# Side chain by side chain: a minibinder for a DUF3806 protein

The target is a DUF3806 domain-containing protein from Methylosinus.

Target sequence: MALSESIRELNADENSFFDFWRAQLRQMLPEQERSIIDSTTGKLTVIQLVLEHATAEEHELLQGLGVLFGDALADELGLRWVVTTDHFGTAPVVIRPGTSLKIGAFSMIEKRVVNGDVPIEVGVLFEAIRDQANQLLLSKEAALWPSV

Starting minibinder: SAIEELSRHIEELREAIESKERRRERLERELEEVRARGEDDFLTRMRIESLEVRIEVTEPAIKAYRSLLRDAEEYLRELEASGGSGGERRWAYI

This is the structural model for those sequences.
């Protein structure tokens, strides 16, 4: 039997973790300003603000920032969250359906903080990832996946 | 090799789960101690709330990581059964 990579929807536990942080990050804003987090720019602003006070030991928080960062990318680039397993491991990622594009947004913030690659300019990082993703999509426009 | 890389990832997942479990236990003990002091000032209330949020998120995180570990272990078994080879889809990964 030929081995293929695994792609699946997030399960209930994974969705619970994602939704916990989506709610927590919204609730940190004053009630009348909570809708700010619904836009791409607002998500990035919230990530930047929280990151200014986060420590490397707050792994779940940093992953929650990765969730919001991936949500921003998904809004901008038409991506969706899945869990993939391949030779490098298993993780939540955002993919562009119908293409070979996969972005490891979940751990992007945490990895940089843990490795001491700080301070993070979140907007600059976002634009770099977006631009790299668009470049890859243009160079691989014929690379289609049957049912992603 | 792919088997070696995936095995390393699996060990990292196991270590992460164990670390989260130890941290939850530490946070739970700290919360119990803060509550036992019986203080009702603003700083104590904020401390309790912070601990409660940190503890609350740990359970879904551990469960999510166990799901990731299960998927990785299943893939490793299949990879070992194929002799470490197979038709493999290539991602453009960022």
């Amino acid at each position: 039997m030929a081995l293929s990579e695994s792609i699946r929807e997030l399960n209930a536990d994974e969705n619970s973790f994602f939704d916990f942080w989506r709610a927590q990050l919204r609730q940190m804003l004053p009630e009348q300003e909570r809708s700010i987090i619904d836009s791409t720019t607002g998500k990035l602003t919230v990530i930047q603000l929280v990151l200014e006070h986060a420590t490397a030991e707050e792994h779940e928080l940093l992953q929650g920032l990765g969730v919001l960062f991936g949500d921003a990318l998904a809004d901008e680039l038409g991506l969706r969250w899945v869990v993939t397993t391949d030779h490098f491991g298993t993780a939540p990622v955002v993919i562009r359906p119908g293409t070979s594009l996969k972005i490891g947004a979940f751990s992007m913030i945490e990895k940089r903080v843990v490795n001491g690659d700080v301070p993070i300019e979140v907007g600059v990082l976002f634009e770099a990832i977006r631009d790299q993703a668009n470049q890859l999509l243009l160079s691989k426009e014929a690379a289609l996946w049957p049912s992603v | 090799s792919a088997i070696e890389e995936l095995s390393r990832h699996i060990e990292e997942l196991r270590e992460a789960i164990e670390s989260k479990e130890r941290r939850r236990e530490r946070l739970e003990r700290e919360l119990e101690e803060v509550r036992a002091r019986g203080e009702d000032d603003f700083l104590t209330r904020m401390r309790i709330e912070s601990l409660e949020v940190r503890i609350e998120v740990t359970e879904p995180a551990i469960k999510a990581y166990r799901s990731l570990l299960r998927d990785a272990e299943e893939y490793l078994r299949e990879l070992e059964a194929s002799g470490g080879s197979g038709g493999e889809r290539r991602w453009a990964y960022i």

Every structure here is a computer prediction, and every effect on binding is inferred from those models rather than measured.

## 1. Is the Glu88His mutant predicted to hold onto the target as well as before?

Yes, about as well. Glu88, in a binder loop, hydrogen-bonds to the target's His87. Histidine keeps that bond and also leans against His87, so the negative charge seems dispensable. The starting sequence remains the working design.

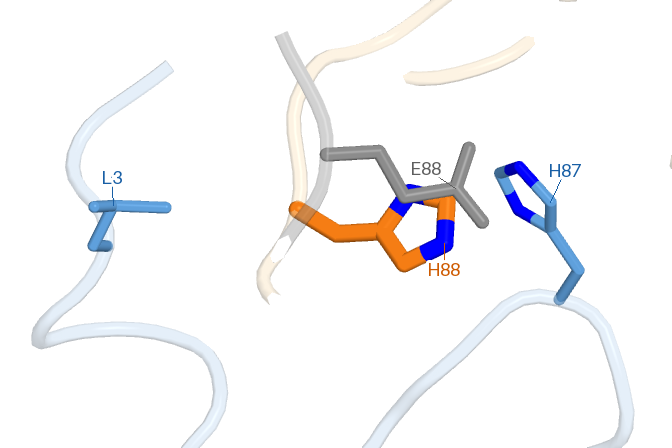
Glu88His near the target's Leu3 and His87, with the old side chain gray, the new one orange and target residues blue. Dashes in these pictures mark polar contacts in a single prediction; only those that persist from model to model count as bonds in the text.

## 2. Would Ala2Ile be a predicted gain or loss for binding?

A loss. Ala2, at the start of the binder's first helix, rests against the target's His87. With isoleucine, the model cannot place the binder reliably, so there are no new contacts to explain the result. Ala2 stays.

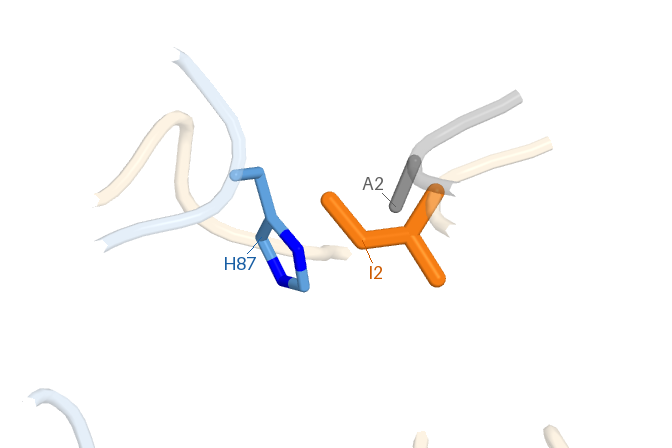
Ala2Ile, overlaid on the earlier pose, beside the target's His87.

## 3. Does Arg89Pro strengthen or weaken the modelled complex?

It strengthens it. The binder's Arg89 forms a salt bridge with the target's Glu5, which proline only grazes. However, the binder's Trp91 gains contact with the target's Thr84. Proline restricts the backbone, and may set this loop in a shape worth more than the salt bridge. It joins the working design.

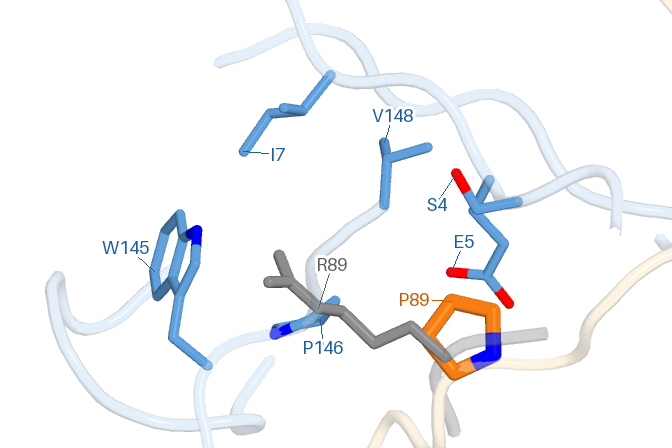
Arg89Pro with the target's Glu5, Ile7, Trp145 and Pro146.

## 4. Is predicted binding enhanced by Glu5Gln?

No, it is diminished. The binder's Glu5, on the first helix, lies against the target's Phe88. With glutamine the pose shifts, and the new side chain just brushes the target's Glu141. The binder's Ala2 leaves the target's His87, and its His9 trades the target's Gly89 and Thr90 for Leu136. Why so mild a change moves the binder is unclear, and it is dropped.

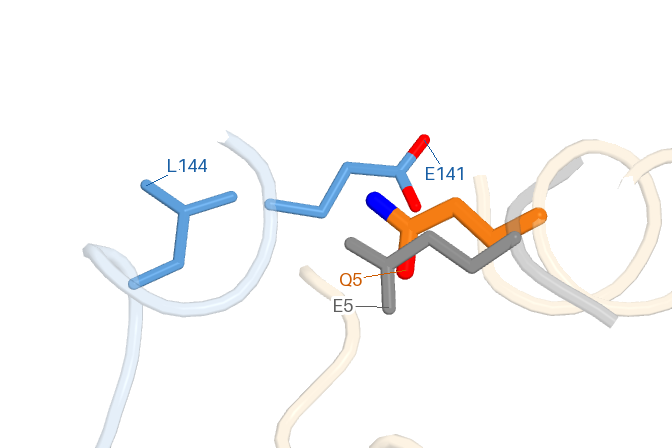
Glu5Gln near the target's Glu141 and Leu144, with the old binder overlaid on the new pose.

## 5. Is the Arg90Thr mutant expected to grip the target as well as before?

No, far less well. Arg90, in the binder's loop, makes only glancing contact with the target's Ser100, yet threonine leaves the complex without a trustworthy pose. So light a contact doesn't explain so large an effect. Arg90 is retained.

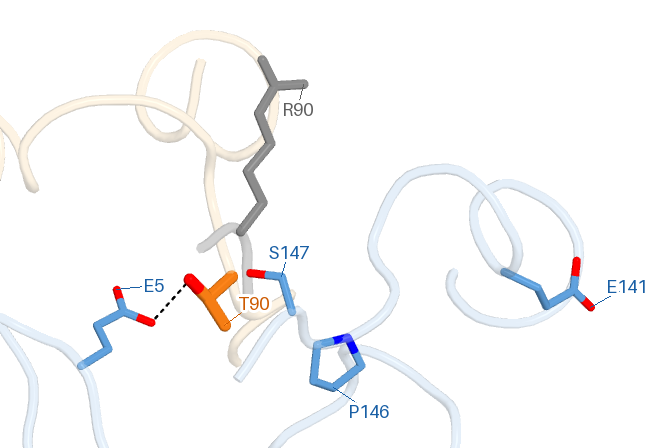
Arg90Thr with the target's Glu5, Glu141, Pro146 and Ser147.

## 6. Would Tyr93Glu be a gain or a loss in computed binding?

A large gain. Tyr93, on the binder's short terminal strand, lies over the target's Lys102 and Gly104. Glutamate keeps only the Lys102 contact and comes close to the target's like-charged Asp86. Attraction to the positive lysine may outweigh that repulsion, though this model shows no salt bridge. Glu93 is carried forward.

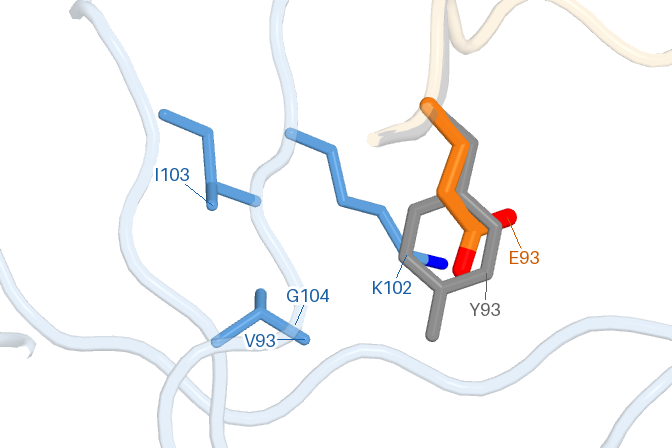
Tyr93Glu beside the target's Val93, Lys102, Ile103 and Gly104.

## 7. Is Leu68Asp predicted to strengthen or weaken the complex?

It weakens it greatly. Leu68, on the binder's second helix, nestles against the target's Val83, Thr90 and Pro92. With aspartate, no dependable pose emerges. Burying a charge against this mostly nonpolar patch probably costs hydration and gives little back. The leucine stays.

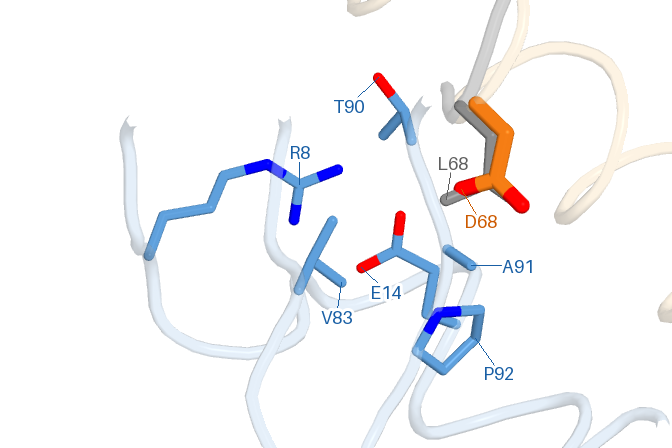
Leu68Asp, overlaid on the earlier pose, near the target's Val83, Thr90 and Pro92.

## 8. Does Tyr65Phe enhance modelled binding?

Yes, it does. Tyr65, on the binder's second helix, touches and hydrogen-bonds to the target's Gln63. Phenylalanine loses the bond but keeps the contact and reaches the target's Phe106. The binder's Lys20 now hydrogen-bonds to Gln63, while its Val53 and Ala64 meet the target's Gln24 and Phe17, respectively. Removing the hydroxyl seems to let the helices settle closer. Phe65 enters the working design.

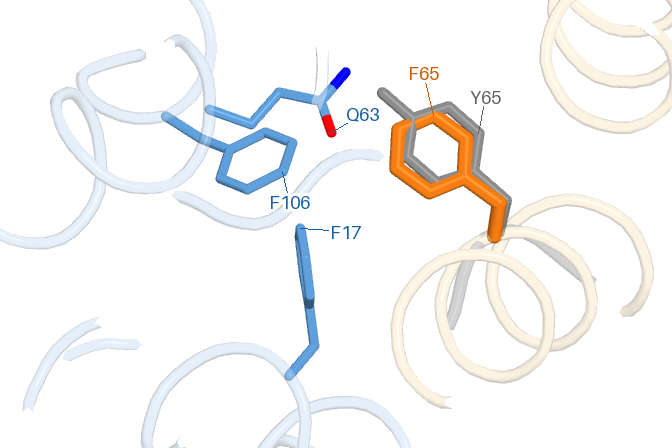
Tyr65Phe among the target's Phe17, Gln63 and Phe106.

## 9. In the model, does the Ala61Leu mutant hold on as well as the working design?

No, it is far weaker. Ala61, on the binder's second helix, faces the target's Phe17. Leucine touches both Phe17 and the target's Glu60, but the binder's Lys20 loses its bonds to Glu60 and Gln63, and its Arg23 leaves the target's His59. The extra bulk probably wedges the surfaces apart, and alanine is kept.

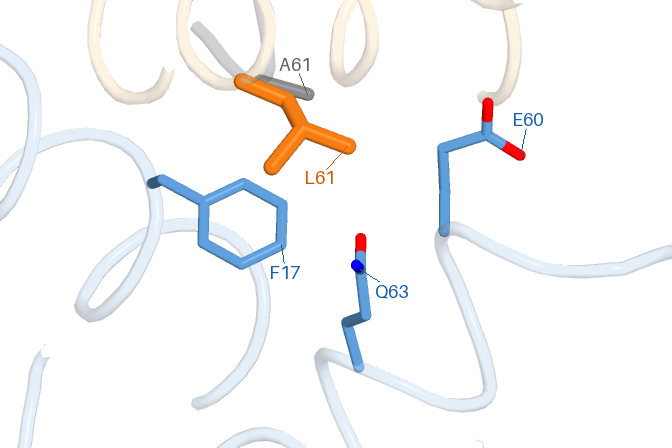
Ala61Leu with the target's Phe17, Glu60 and Gln63.

## 10. Would Ala2Glu be an expected gain or loss for binding?

Neither. Glutamate sits against the target's His87 as alanine does, and the binder's Trp91 picks up the target's Trp145. Since a longer side chain fits, size alone is unlikely to explain the isoleucine result. The working design is unchanged.

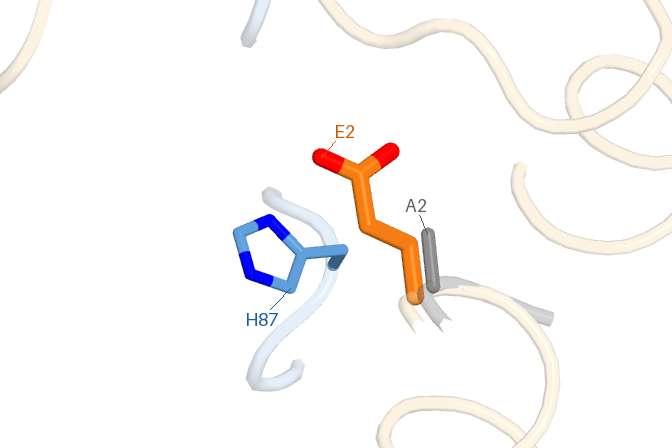
Ala2Glu next to the target's His87.

## 11. Does Glu5Leu strengthen or weaken the predicted complex?

It does neither. Leucine takes over glutamate's contact with the target's Phe88, a natural partner for a nonpolar side chain. The binder apparently needs no charge here, which leaves the glutamine result unexplained. Glu5 stays.

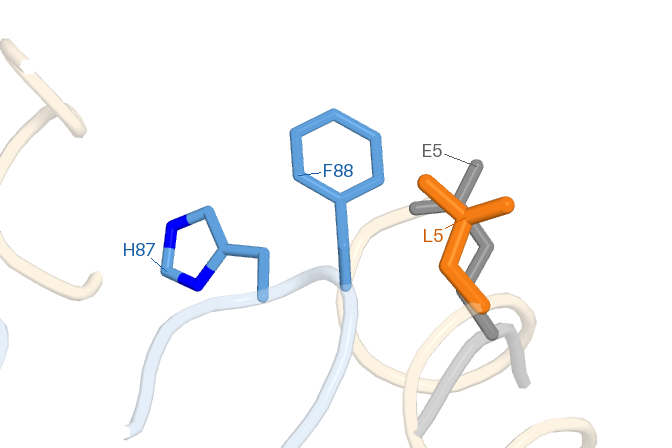
Glu5Leu beside the target's His87 and Phe88.

## 12. Is computed binding enhanced by Lys20Arg?

No, it is reduced. Lys20, on the binder's first helix, pairs with the target's Glu60 and hydrogen-bonds to its Gln63. Arginine keeps only the Glu60 interaction. The binder's Ala64 and Phe65 also lose the target's Phe17 and Phe106, respectively, despite new loop contacts with its Trp145. Arginine's broad tip may fit less neatly, so lysine remains.

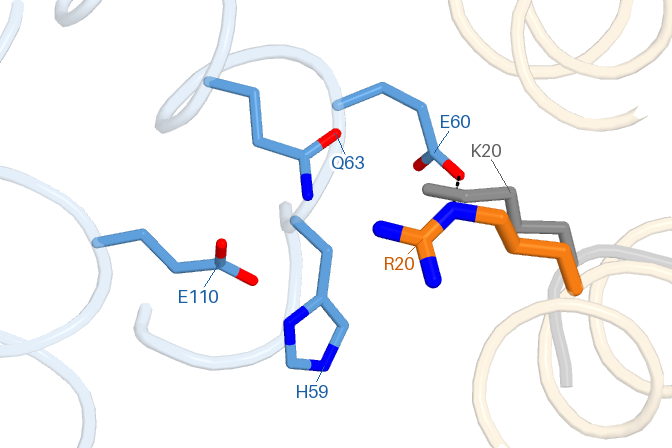
Lys20Arg with the target's His59, Glu60 and Gln63.

## 13. Is the Ala61Glu mutant predicted to keep as firm a hold on the target?

No, its hold is much poorer. Glutamate still touches the target's Phe17, but brings a negative charge close to its Glu60. The binder's Lys20, Arg23 and Val53 lose the target's Gln63, His59 and Gln24, respectively. As with leucine, crowding is the likely problem, here compounded by repulsion. Ala61 stays.

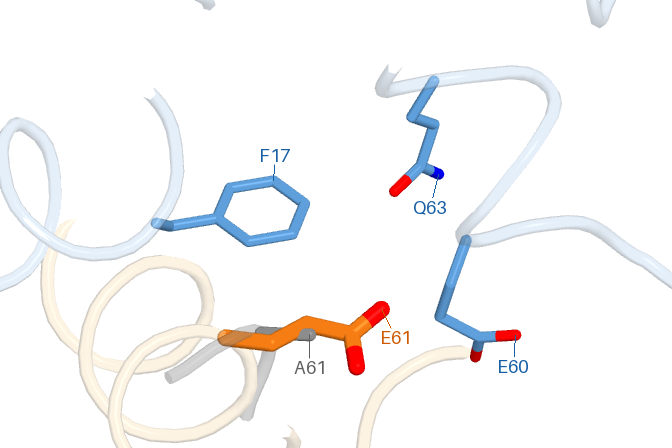
Ala61Glu among the target's Phe17, Glu60 and Gln63.

## 14. Would Val57Met be a gain or a loss in modelled binding?

A loss. Val57, on the binder's second helix, tucks among the target's Phe17, Phe20, Trp21 and Glu60. Methionine keeps only Phe20 and Trp21, and the binder's neighbouring Val53 lifts off the target's Phe20 and Gln24. Compact valine seems to suit this aromatic hollow better than a long chain, and it is retained.

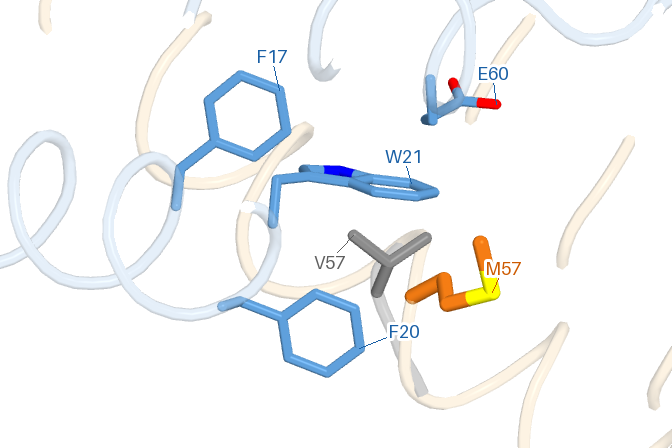
Val57Met with the target's Phe17, Phe20, Trp21 and Glu60.

## 15. Is Trp91Tyr expected to strengthen or weaken the complex?

Neither. The binder's Trp91, just before its strand, hydrogen-bonds to the target's Glu5 and contacts its Ile7, Thr84, Ile95, Ser100, Leu101 and Lys102. Tyrosine loses the bond, Thr84 and Leu101, and the binder's Ile94 slips from the target's Ile103 and Leu136. A new salt bridge from the binder's Glu93 to Lys102 may compensate. Trp91 stays.

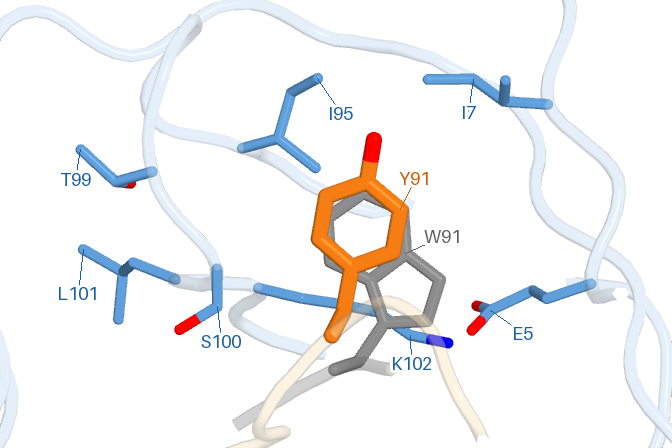
Trp91Tyr amid the target's Glu5, Ile7, Ile95, Ser100 and Lys102.

## 16. Does Ala72Lys enhance predicted binding?

No, it diminishes it sharply. Ala72, on the binder's second helix, is close enough to the target's Thr90 for a hydrogen bond involving backbone. With lysine, the model finds no convincing arrangement. So close an approach probably leaves no room for a long, charged side chain. Alanine is kept.

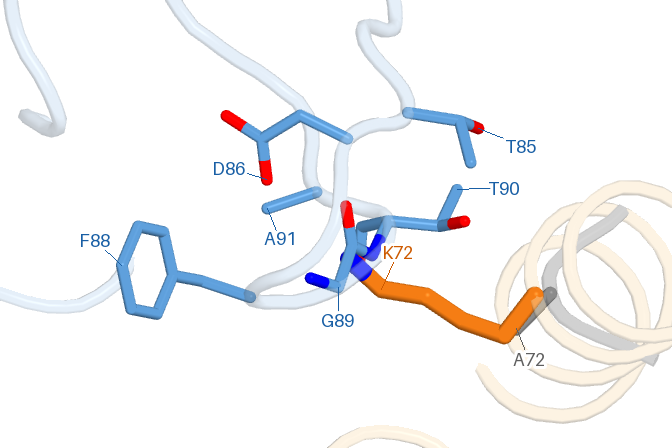
Ala72Lys, overlaid on the earlier pose, near the target's Thr85, Asp86, Gly89 and Thr90.

## 17. Is the Leu6Phe mutant expected to hold the target as well as before?

Yes, roughly as well. Leu6, on the binder's first helix, touches the target's His87 and shares a backbone hydrogen bond with it. Phenylalanine loses the bond but spreads across His87, Phe88 and Gly89, while the binder's Ala2, His9 and Ala72 give up contacts in that region. The trade appears to even out, and Leu6 remains.

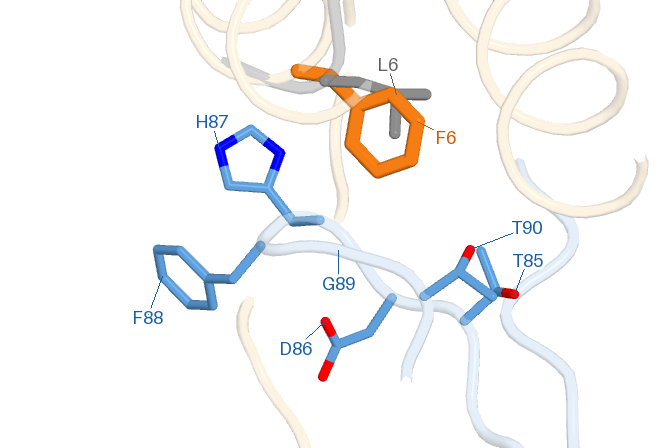
Leu6Phe beside the target's His87, Phe88 and Gly89.

## 18. Would Ala92Phe be a predicted gain or loss for binding?

Neither. Ala92, on the binder's strand, makes backbone hydrogen bonds with the target's Ser100 and Lys102 and touches its Leu136 and Trp145. Phenylalanine keeps the bonds and Leu136, exchanging Trp145 for the target's Glu141 and Ala142. The backbone pairing probably matters more than the side chain. The mutation is not adopted.

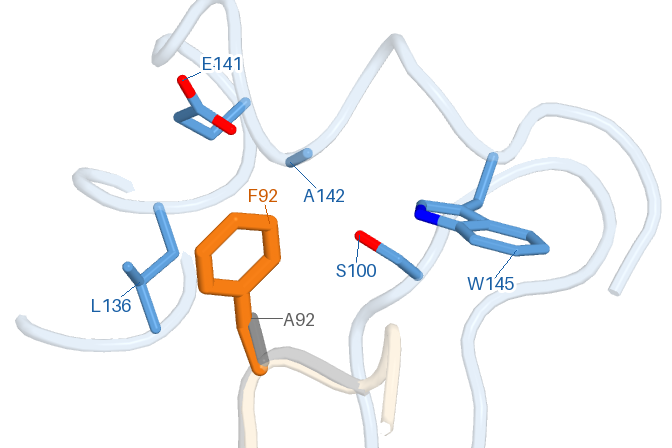
Ala92Phe with the target's Ser100, Leu136, Glu141, Ala142 and Trp145.

## What the predictions favor

The best design combines Arg89Pro, Tyr93Glu and Tyr65Phe. Its modelled interface is confident, and it is predicted to bind far better than the starting sequence.

Final minibinder: SAIEELSRHIEELREAIESKERRRERLERELEEVRARGEDDFLTRMRIESLEVRIEVTEPAIKAFRSLLRDAEEYLRELEASGGSGGEPRWAEI

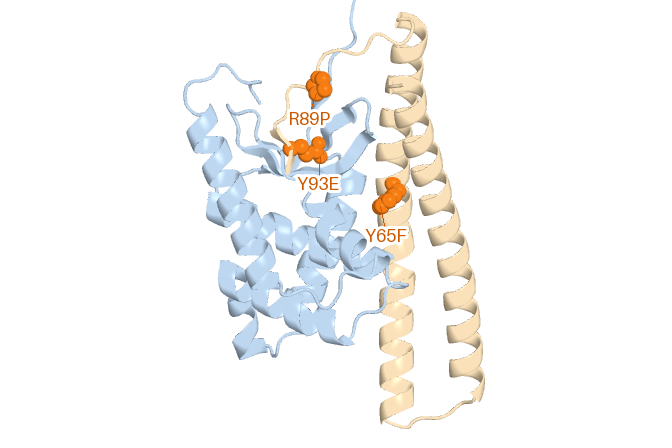
The final complex, with the target pale blue, the binder pale orange and side chains that differ from the start as orange spheres.

Along the binder's second helix, the predictions favor closely fitted nonpolar side chains: compact Val57 and tiny Ala61 against the target's aromatic cluster of Phe17, Phe20 and Trp21; Phe65 by its Phe106; Leu68 on its Val83 and Pro92; and Ala72 near its Thr90. On the first helix, they prefer lysine to arginine at position 20, linking the target's Glu60 and Gln63.

The binder's tail supplies the other main grip, pairing its backbone with the target's Ser100, Lys102 and Gly104. Here the models favor Pro89, Arg90, an aromatic ring at 91 and Glu93 beside the target's Lys102. The binder's Ile94, never mutated, nests against the target's Leu101, Ile103, Ile129 and Leu136.

Binder positions 6, 88 and 92 tolerate the swaps tried, while 2 and 5 accept some residues but not others. Above all, the predictions argue against extra bulk at 61, charged side chains at 61, 68 or 72, and threonine at 90.